The target is an antibiotic biosynthesis monooxygenase from Betaproteobacteria, possibly one domain of it: MITVIFEFTPHEGKFPDYMRVVDTLREDLAKADGFIQLERFESVTNKGKFLSLQYWRDEESVDKWRNLQKHREAQKQGRASVFKDYRITICSVLRDYRMDRQREQVPQDSLKVHG
The starting binder is a nanobody, numbered sequentially from its first residue: QVQLQESGGGLVQAGGSLRLSCAASGSTSGFVLMGWYRQAPGKEREFVAGIRLNGYTRYADSVKGRFTISRDNAKNTVYLQMNSLKPEDTAVYYCAVTDNLGVRLPSIRESDFTYWGQGTQVTVSS

Structure prediction before any mutation:
């Protein structure tokens, strides 16, 4: 499983422009093979800085999606006009834990089976 | 104004089959996730099956191999084909949908769904 971390700071007054692009891509992202989840966060300490956290099945699915976006960007030439700064980090997920209600999906005894 | 209309419930003998459907209206975009829950008398509501807009599916272990979820994205409709029905499958079946991209299919909670149907009764006689 792959995590894509997009940290960004829009230019003053350009956050609505960013959100318009996001809205046009929502259905395509939801239909993308290998897409799992996306959520956005605002920095508590750096006002106007945001983070987009995405989860993907594998590197192939991420690369396919990103290649489509690079092609679209080259055609539109719009990112530099919207973002003051950004950083993209692509990570392999070594472990994935969450607080879950164990009765829903797996008997608790089966969670201890390793191998 | 999202509205869910469920159909296909009823009474069936053990070993029989039913097909549930749920049509969703009032959204300008496709739902990221559509699914089915059920609640038997005296029990908590439990997840049955879910299907994402990209075609990925998830099933509760109790229904794997017997139930099949599918969707028609053009109609915003989700289906549940229920084969080899058992008396333990007797419950009210609820359709649920969300357009929230932040919901992860394998660990879905009831609170992750935005809209719920009224439910349809499925009764499996022995």
């Amino acid at each position: 499983m792959i995590t894509v971390i997009f940290e960004f700071t829009p230019h003053e007054g350009k956050f609505p422009d960013y959100m318009r692009v996001v809205d046009t891509l929502r259905e395509d992202l939801a239909k993308a093979d290998g897409f799992i989840q996306l959520e956005r966060f605002e920095s508590v300490t750096n006002k106007g800085k945001f983070l987009s956290l995405q989860y993907w099945r594998d590197e192939e699915s991420v690369d396919k999606w990103r290649n489509l976006q690079k092609h679209r960007e080259a055609q539109k030439q719009g990112r530099a006009s919207v973002f003051k700064d950004y950083r993209i980090t692509i990570c392999s997920v070594l472990r994935d834990y969450r607080m879950d209600r164990q009765r829903e999906q797996v008997p608790q005894d089966s969670l201890k089976v390793h191998g | 104004q999202v509205q869910l209309q469920e159909s296909g419930g009823g009474l069936v003998q053990a070993g029989g089959s039913l097909r549930l459907s749920c049509a969703a209206s009032g959204s300008t975009s496709g739902f990221v996730l559509m699914g089915w829950y059920r609640q038997a008398p005296g029990k908590e509501r439990e997840f049955v099956a879910g299907i994402r807009l990209n075609g990925y599916t998830r099933y509760a272990d109790s229904v794997k191999g017997r139930f099949t979820i599918s969707r028609d994205n053009a109609k915003n409709t989700v289906y549940l084909q229920m084969n080899s029905l058992k008396p333990e499958d007797t419950a009210v079946y609820y359709c649920a949908v969300t357009d929230n991209l932040g919901v992860r299919l394998p660990s879905i909670r009831e609170s992750d769904f935005t809209y719920w149907g009224q439910g349809t009764q499925v009764t499996v006689s022995s």
Structures and outcomes alike are computed, not measured: the effect of each change is inferred from how a structure prediction model rates the interface.

In the starting design, the binder's Y56, in CDR2, hydrogen-bonds to the target's D33 and R57 and to the backbone of G34, which it also packs against. What happens with the substitution Y56K? It is predicted to be strongly damaging, and the starting design stays the incumbent. The model finds no placement for K56 that it trusts, so the new contacts are unknown. Lysine brings a positive charge and no aromatic ring, and the charge probably sits poorly near the target's R57.

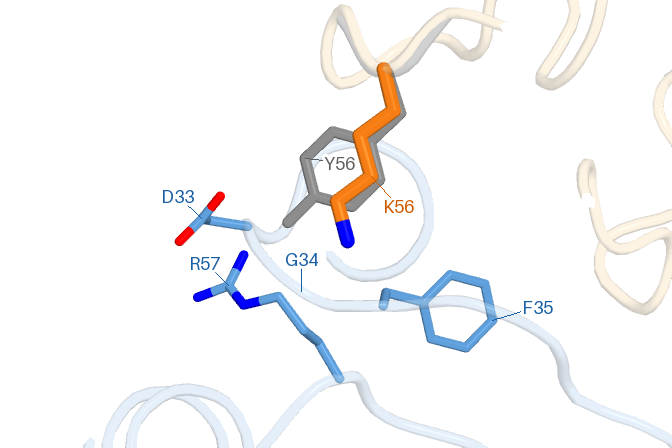
Y56K laid onto the earlier design's pose, with the old side chain gray, the new one orange and the target's D33, G34, F35 and R57 blue. Dashes in these pictures mark polar contacts in a single prediction; a bond that most other predictions lack is treated as absent in the text.

N54, also in CDR2, packs on the target's K31 and hydrogen-bonds to the backbone of A32 and F35. P106, in CDR3, makes only a glancing contact with the target's Q105. How does the double substitution N54L/P106Y fare? It falls far behind in the prediction, so the incumbent is unchanged. Neither new side chain is placed reliably. Leucine cannot make the hydrogen bonds of N54, which may be part of the problem, but this step alone cannot divide the blame between the two changes.

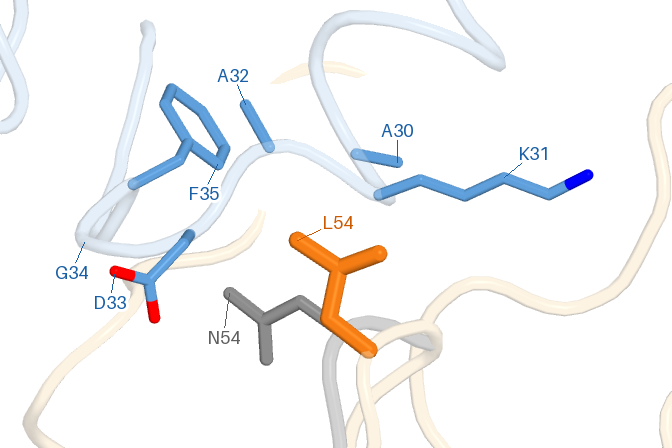
The N54L part of the step, laid onto the earlier design's pose, with the target's A30, K31, A32, D33, G34 and F35.

G30, in CDR1, has no side chain and reaches the target only through a backbone hydrogen bond to R26. What does G30P do? It comes out ahead in the prediction and becomes the incumbent. The backbone bond to R26 goes, P30 packs on the target's E27, and the binder's D99 gains a salt bridge with R26. A plausible reason is that proline offers a surface to pack with where glycine offers none.

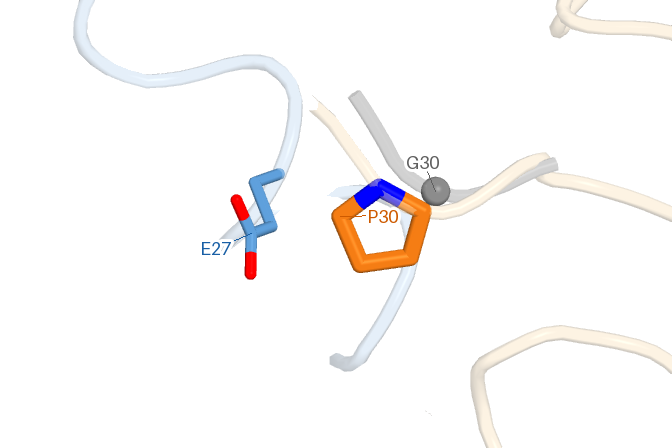
G30P beside the target's E27.

With P30 in place, N54 still holds K31 and the backbone of A32 and F35. Does N54V, a smaller nonpolar replacement, suit the site? The prediction is a large loss, and the incumbent stays. V54 has no dependable pose. This time the position is changed alone, so the cost belongs to it: valine, like leucine, has no polar group with which to replace the hydrogen bonds to the target's backbone, a likely cause.

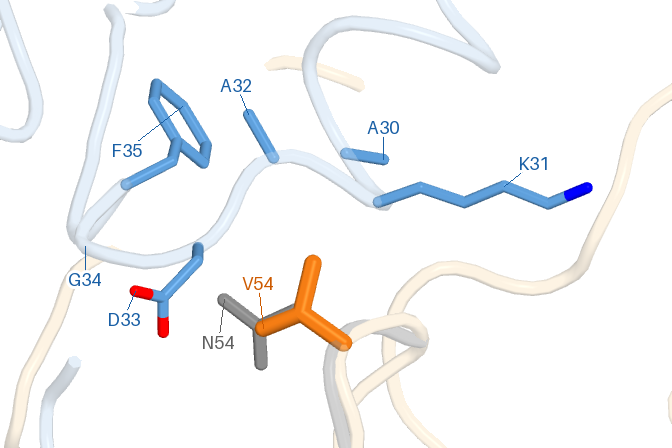
N54V laid onto the earlier design's pose, near the target's A30, K31, A32, D33, G34 and F35.

L101, in CDR3, packs on the target's R26, A30 and F35, while its backbone pairs with that of L38. Could L101R work here? It is predicted to be severely damaging, and the incumbent holds. The model does not settle on a position for R101. Arginine's charge is probably unwelcome in a spot where leucine makes nonpolar contacts and the target's own R26 is close by.

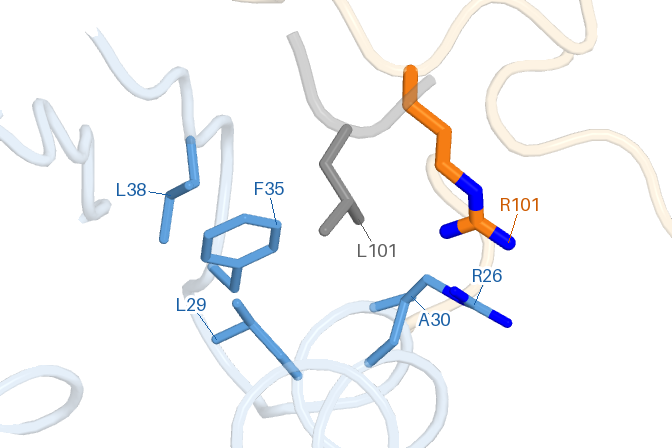
L101R with the target's R26, L29, A30, F35 and L38.

T57 sits in CDR2 beside Y56 but has no steady contact with the target. Is T57P therefore harmless? No: it brings a predicted loss, plain rather than drastic, and is not carried forward. P57 touches nothing steadily either. The changes are elsewhere: D99 loses its salt bridge with the target's R26, while S107 loses a backbone hydrogen bond and D112 a salt bridge, both with R98. Proline's rigidity may disturb the loop, though the contacts do not show how.

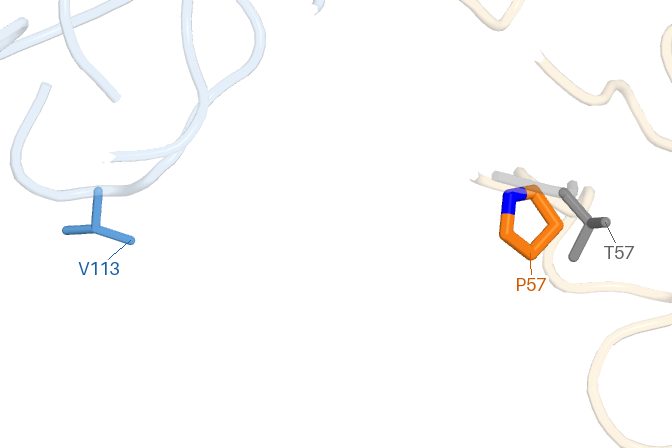
T57P, with the target's V113 drawn nearby.

L53, in CDR2, packs on the target's A30 and K31. What does L53M change? Very little: it is predicted to be tolerated, about level with the incumbent, which is kept. M53 still packs on A30 and K31 and adds E27, probably because methionine is also nonpolar and similar in size. The salt bridges from D99 to R26 and from D112 to R98 disappear here too, yet the prediction barely moves, so their loss alone seems a weak explanation for the previous step.

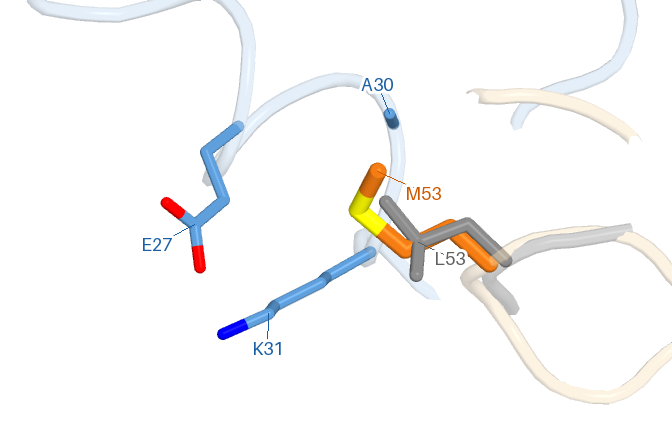
L53M with the target's E27, A30 and K31.

Now two contact residues change together, Y56L/L101A. Y56 supplies hydrogen bonds to D33, R57 and the backbone of G34; L101 supplies nonpolar packing on R26, A30 and F35. Can smaller or plainer side chains do these jobs? The pair lands far behind in the prediction, and the incumbent remains. Neither residue gets a trustworthy pose. Leucine lacks tyrosine's polar group and alanine is much smaller than leucine, so either could contribute, but the step does not separate them.

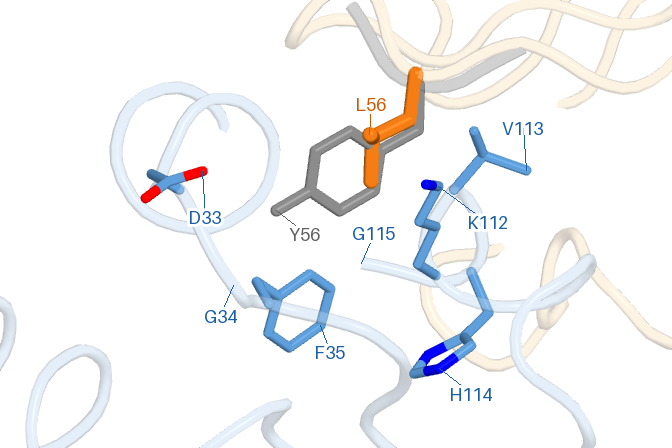
The Y56L part of the step, laid onto the earlier design's pose, with the target's D33, G34, F35, K112, V113, H114 and G115.

What if L101 alone becomes a small polar residue, L101S? This is another large predicted loss, leaving the incumbent in place. S101 is not confidently positioned. Serine is smaller and more polar than leucine, so it probably cannot supply the same packing against the target's A30 and F35.

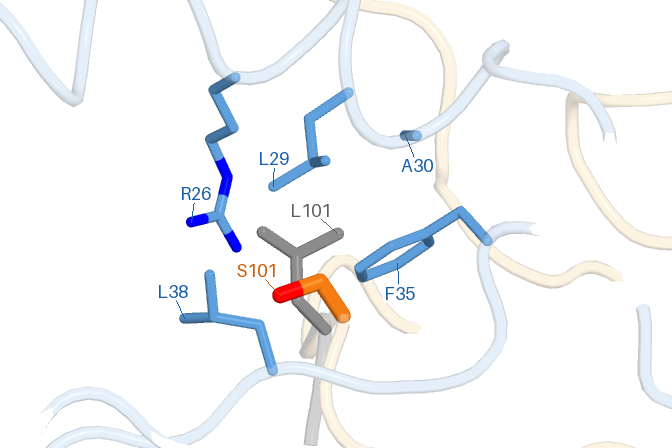
L101S laid onto the earlier design's pose, with the target's R26, L29, A30, F35 and L38.

Perhaps L101 can grow instead, as in L53N/L101F, where the neighboring contact at L53 also turns polar? The double substitution is predicted to be highly damaging, and the incumbent survives. No reliable pose emerges for N53 or F101. Phenylalanine is nonpolar but bulkier than leucine, while asparagine gives up the nonpolar character that methionine kept at 53. Either change might be responsible, or both.

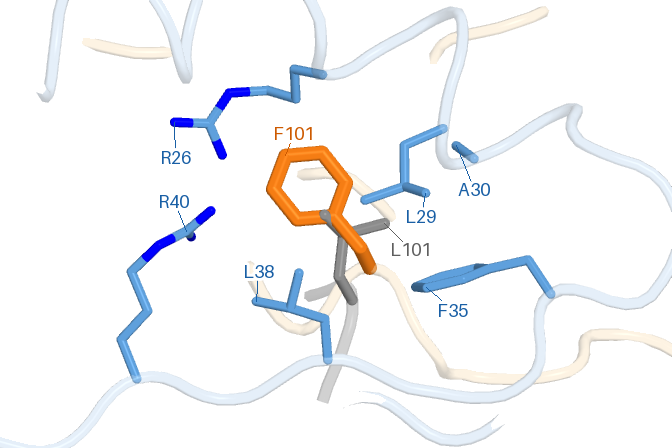
The L101F part of the step, with the target's R26, L29, A30, F35, L38 and R40.

Leucine and valine remove the polar group at 54. Does N54D, close in size to asparagine and still polar, do better? It too falls far behind in the prediction, and the incumbent is kept. D54 has no confident placement, so its contacts cannot be read. Aspartate is negatively charged, and the target's K31 nearby might have been expected to welcome that; the prediction does not bear this out, and the contacts offer no clear reason.

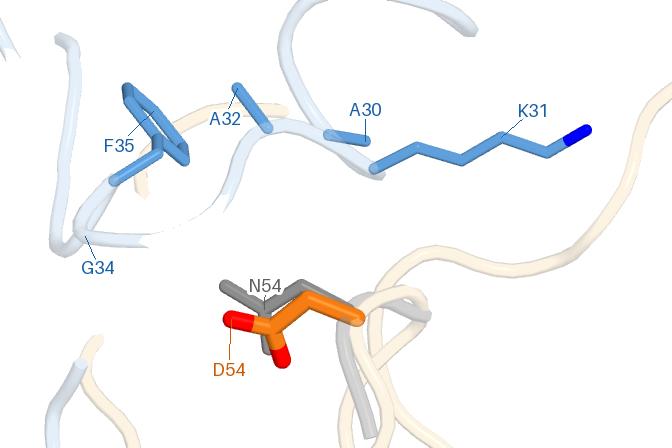
N54D laid onto the earlier design's pose, with the target's A30, K31, A32, G34 and F35.

G102, in CDR3, works entirely through its backbone, which hydrogen-bonds to the target's Q37 and pairs with the backbone of L38. Is there room for a side chain, as in G102V? The predicted loss is large, and the incumbent stands. V102 packs on the target's E39, but both backbone contacts vanish, along with the salt bridge between D112 and R98. Valine's added bulk probably keeps the strand-like pairing from forming.

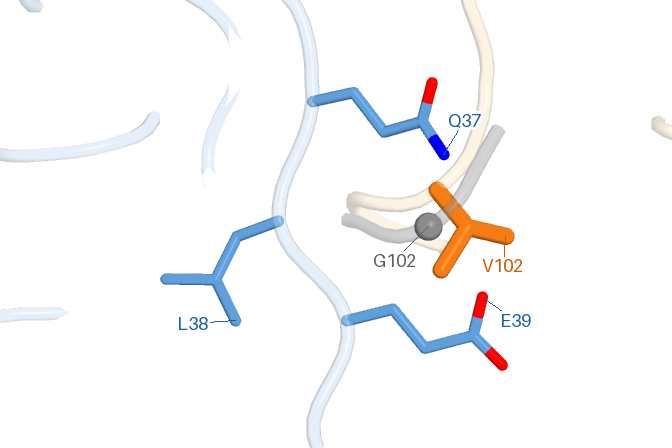
G102V with the target's Q37, L38 and E39.

R52, in CDR2, hydrogen-bonds to the backbone of the target's I36, while I108, in CDR3, has no steady contact. What follows from the conservative pair R52K/I108V? It comes out ahead in the prediction and is the new incumbent. K52 keeps both the positive charge and the bond to I36, V108 still touches nothing steadily, and N54 gains a backbone pairing with the target's A30. Against that, R109 stops packing on R98 and D112 loses its salt bridge there. The contacts do not say which substitution helps.

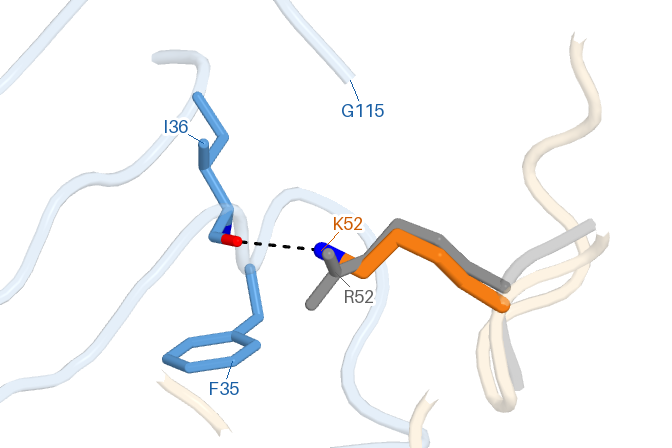
The R52K part of the step, with the target's F35, I36 and G115.

Y56L returns, this time by itself on the new incumbent. How much does it cost alone? It is a predicted loss, but not a drastic one, and the incumbent stays. L56 has no steady contact, the hydrogen bonds to D33, R57 and the backbone of G34 are gone, and the whole pose shifts. Leucine has no polar group to replace them, which probably accounts for much of the loss.

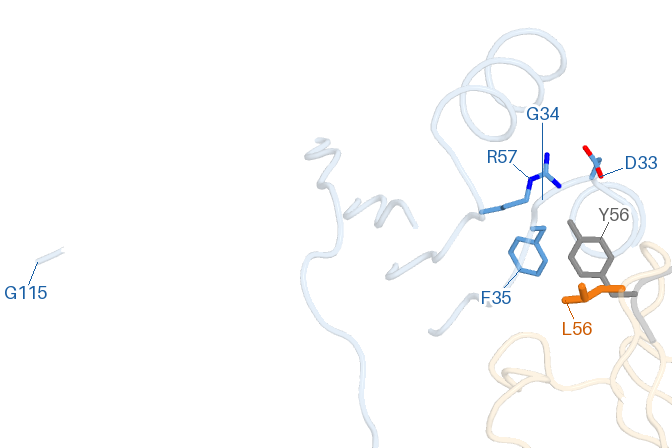
Y56L with the target's D33, G34, F35, R57 and G115.

P106 currently has no steady contact with the target. Does P106D give it a role? The substitution is predicted to be advantageous and is carried forward as the incumbent. D106 itself only grazes the target's H114. More changes around it: K52 adds a hydrogen bond to the backbone of F35, R109 packs on R98 again, and D112 regains its salt bridge with R98. The benefit may therefore be mostly indirect, though that is uncertain.

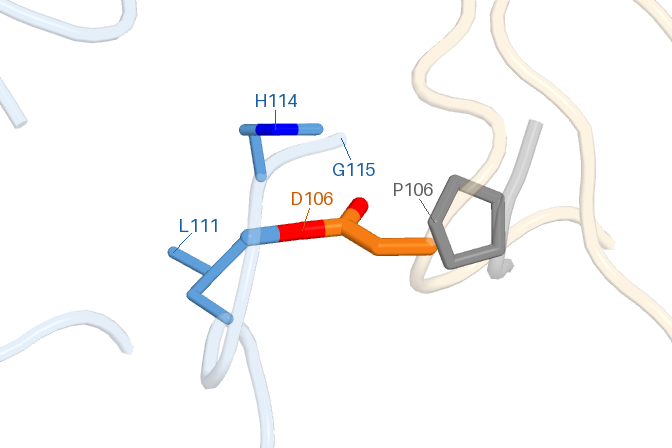
P106D with the target's L111, H114 and G115.

R109, in CDR3, is ambiguous: it packs on the target's R98 and hydrogen-bonds to the backbone of M99, yet its positive charge lies close to that of R98. Is R109S an improvement? It makes almost no difference in the prediction, so the incumbent is retained. S109 only brushes R101 and Q102, S107 gains a hydrogen bond to R98, and D112 loses its salt bridge. Relief from the like charges may roughly offset the contacts given up.

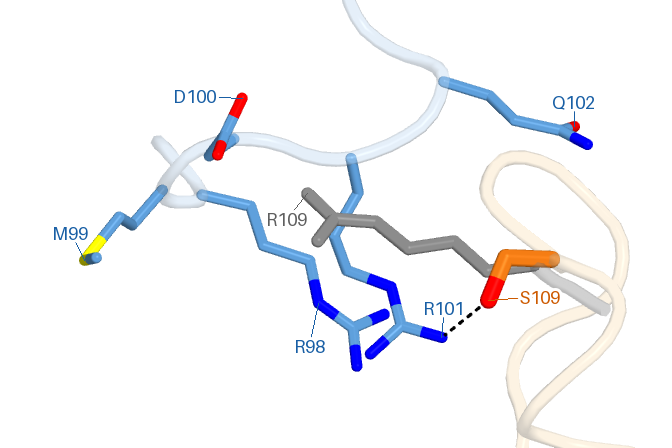
R109S with the target's R98, M99, D100, R101 and Q102.

The overall best is thus the design carrying G30P, R52K, I108V and P106D, predicted to be far better than the start, with a moderately confident interface: QVQLQESGGGLVQAGGSLRLSCAASGSTSPFVLMGWYRQAPGKEREFVAGIKLNGYTRYADSVKGRFTISRDNAKNTVYLQMNSLKPEDTAVYYCAVTDNLGVRLDSVRESDFTYWGQGTQVTVSS

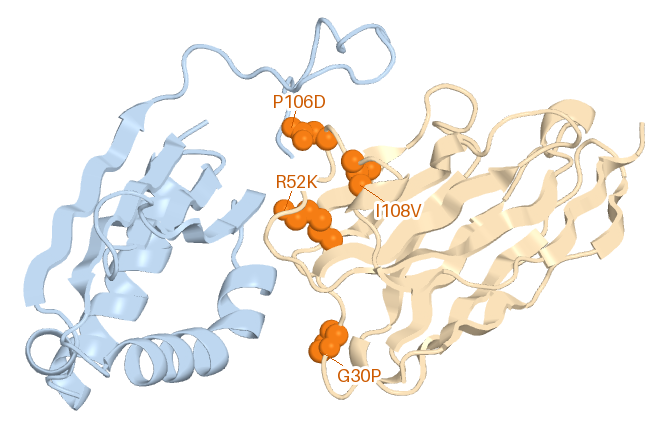
The whole final complex, with the target pale blue, the binder pale orange and the side chains that differ from the start shown as orange spheres.

What, then, do the predictions favor against this target? The core of the interface is the binder's 54, 56, 101 and 102, set against the target's stretch from R26 to L38. Position 101 wants leucine: arginine and serine each fail alone, while alanine and phenylalanine fail only in company, so the verdict on them is less certain. Position 54 wants asparagine, whose side chain reaches the target's backbone; valine and aspartate are both heavily penalized. Position 56 wants tyrosine, for an aromatic ring with a polar group; leucine costs something and lysine far more. Position 102 should stay glycine, leaving its backbone free to pair.

Around that core there is more freedom. Position 53 accepts leucine or methionine, both nonpolar; asparagine was seen only beside L101F. Position 30 favors proline over glycine. Lysine suits 52 at least when paired with V108, and aspartate suits 106. Position 109 tolerates serine. What to avoid is charge at 101, loss of the polar group at 54 or 56, a side chain at 102, and proline at 57, where a residue that touches nothing still matters.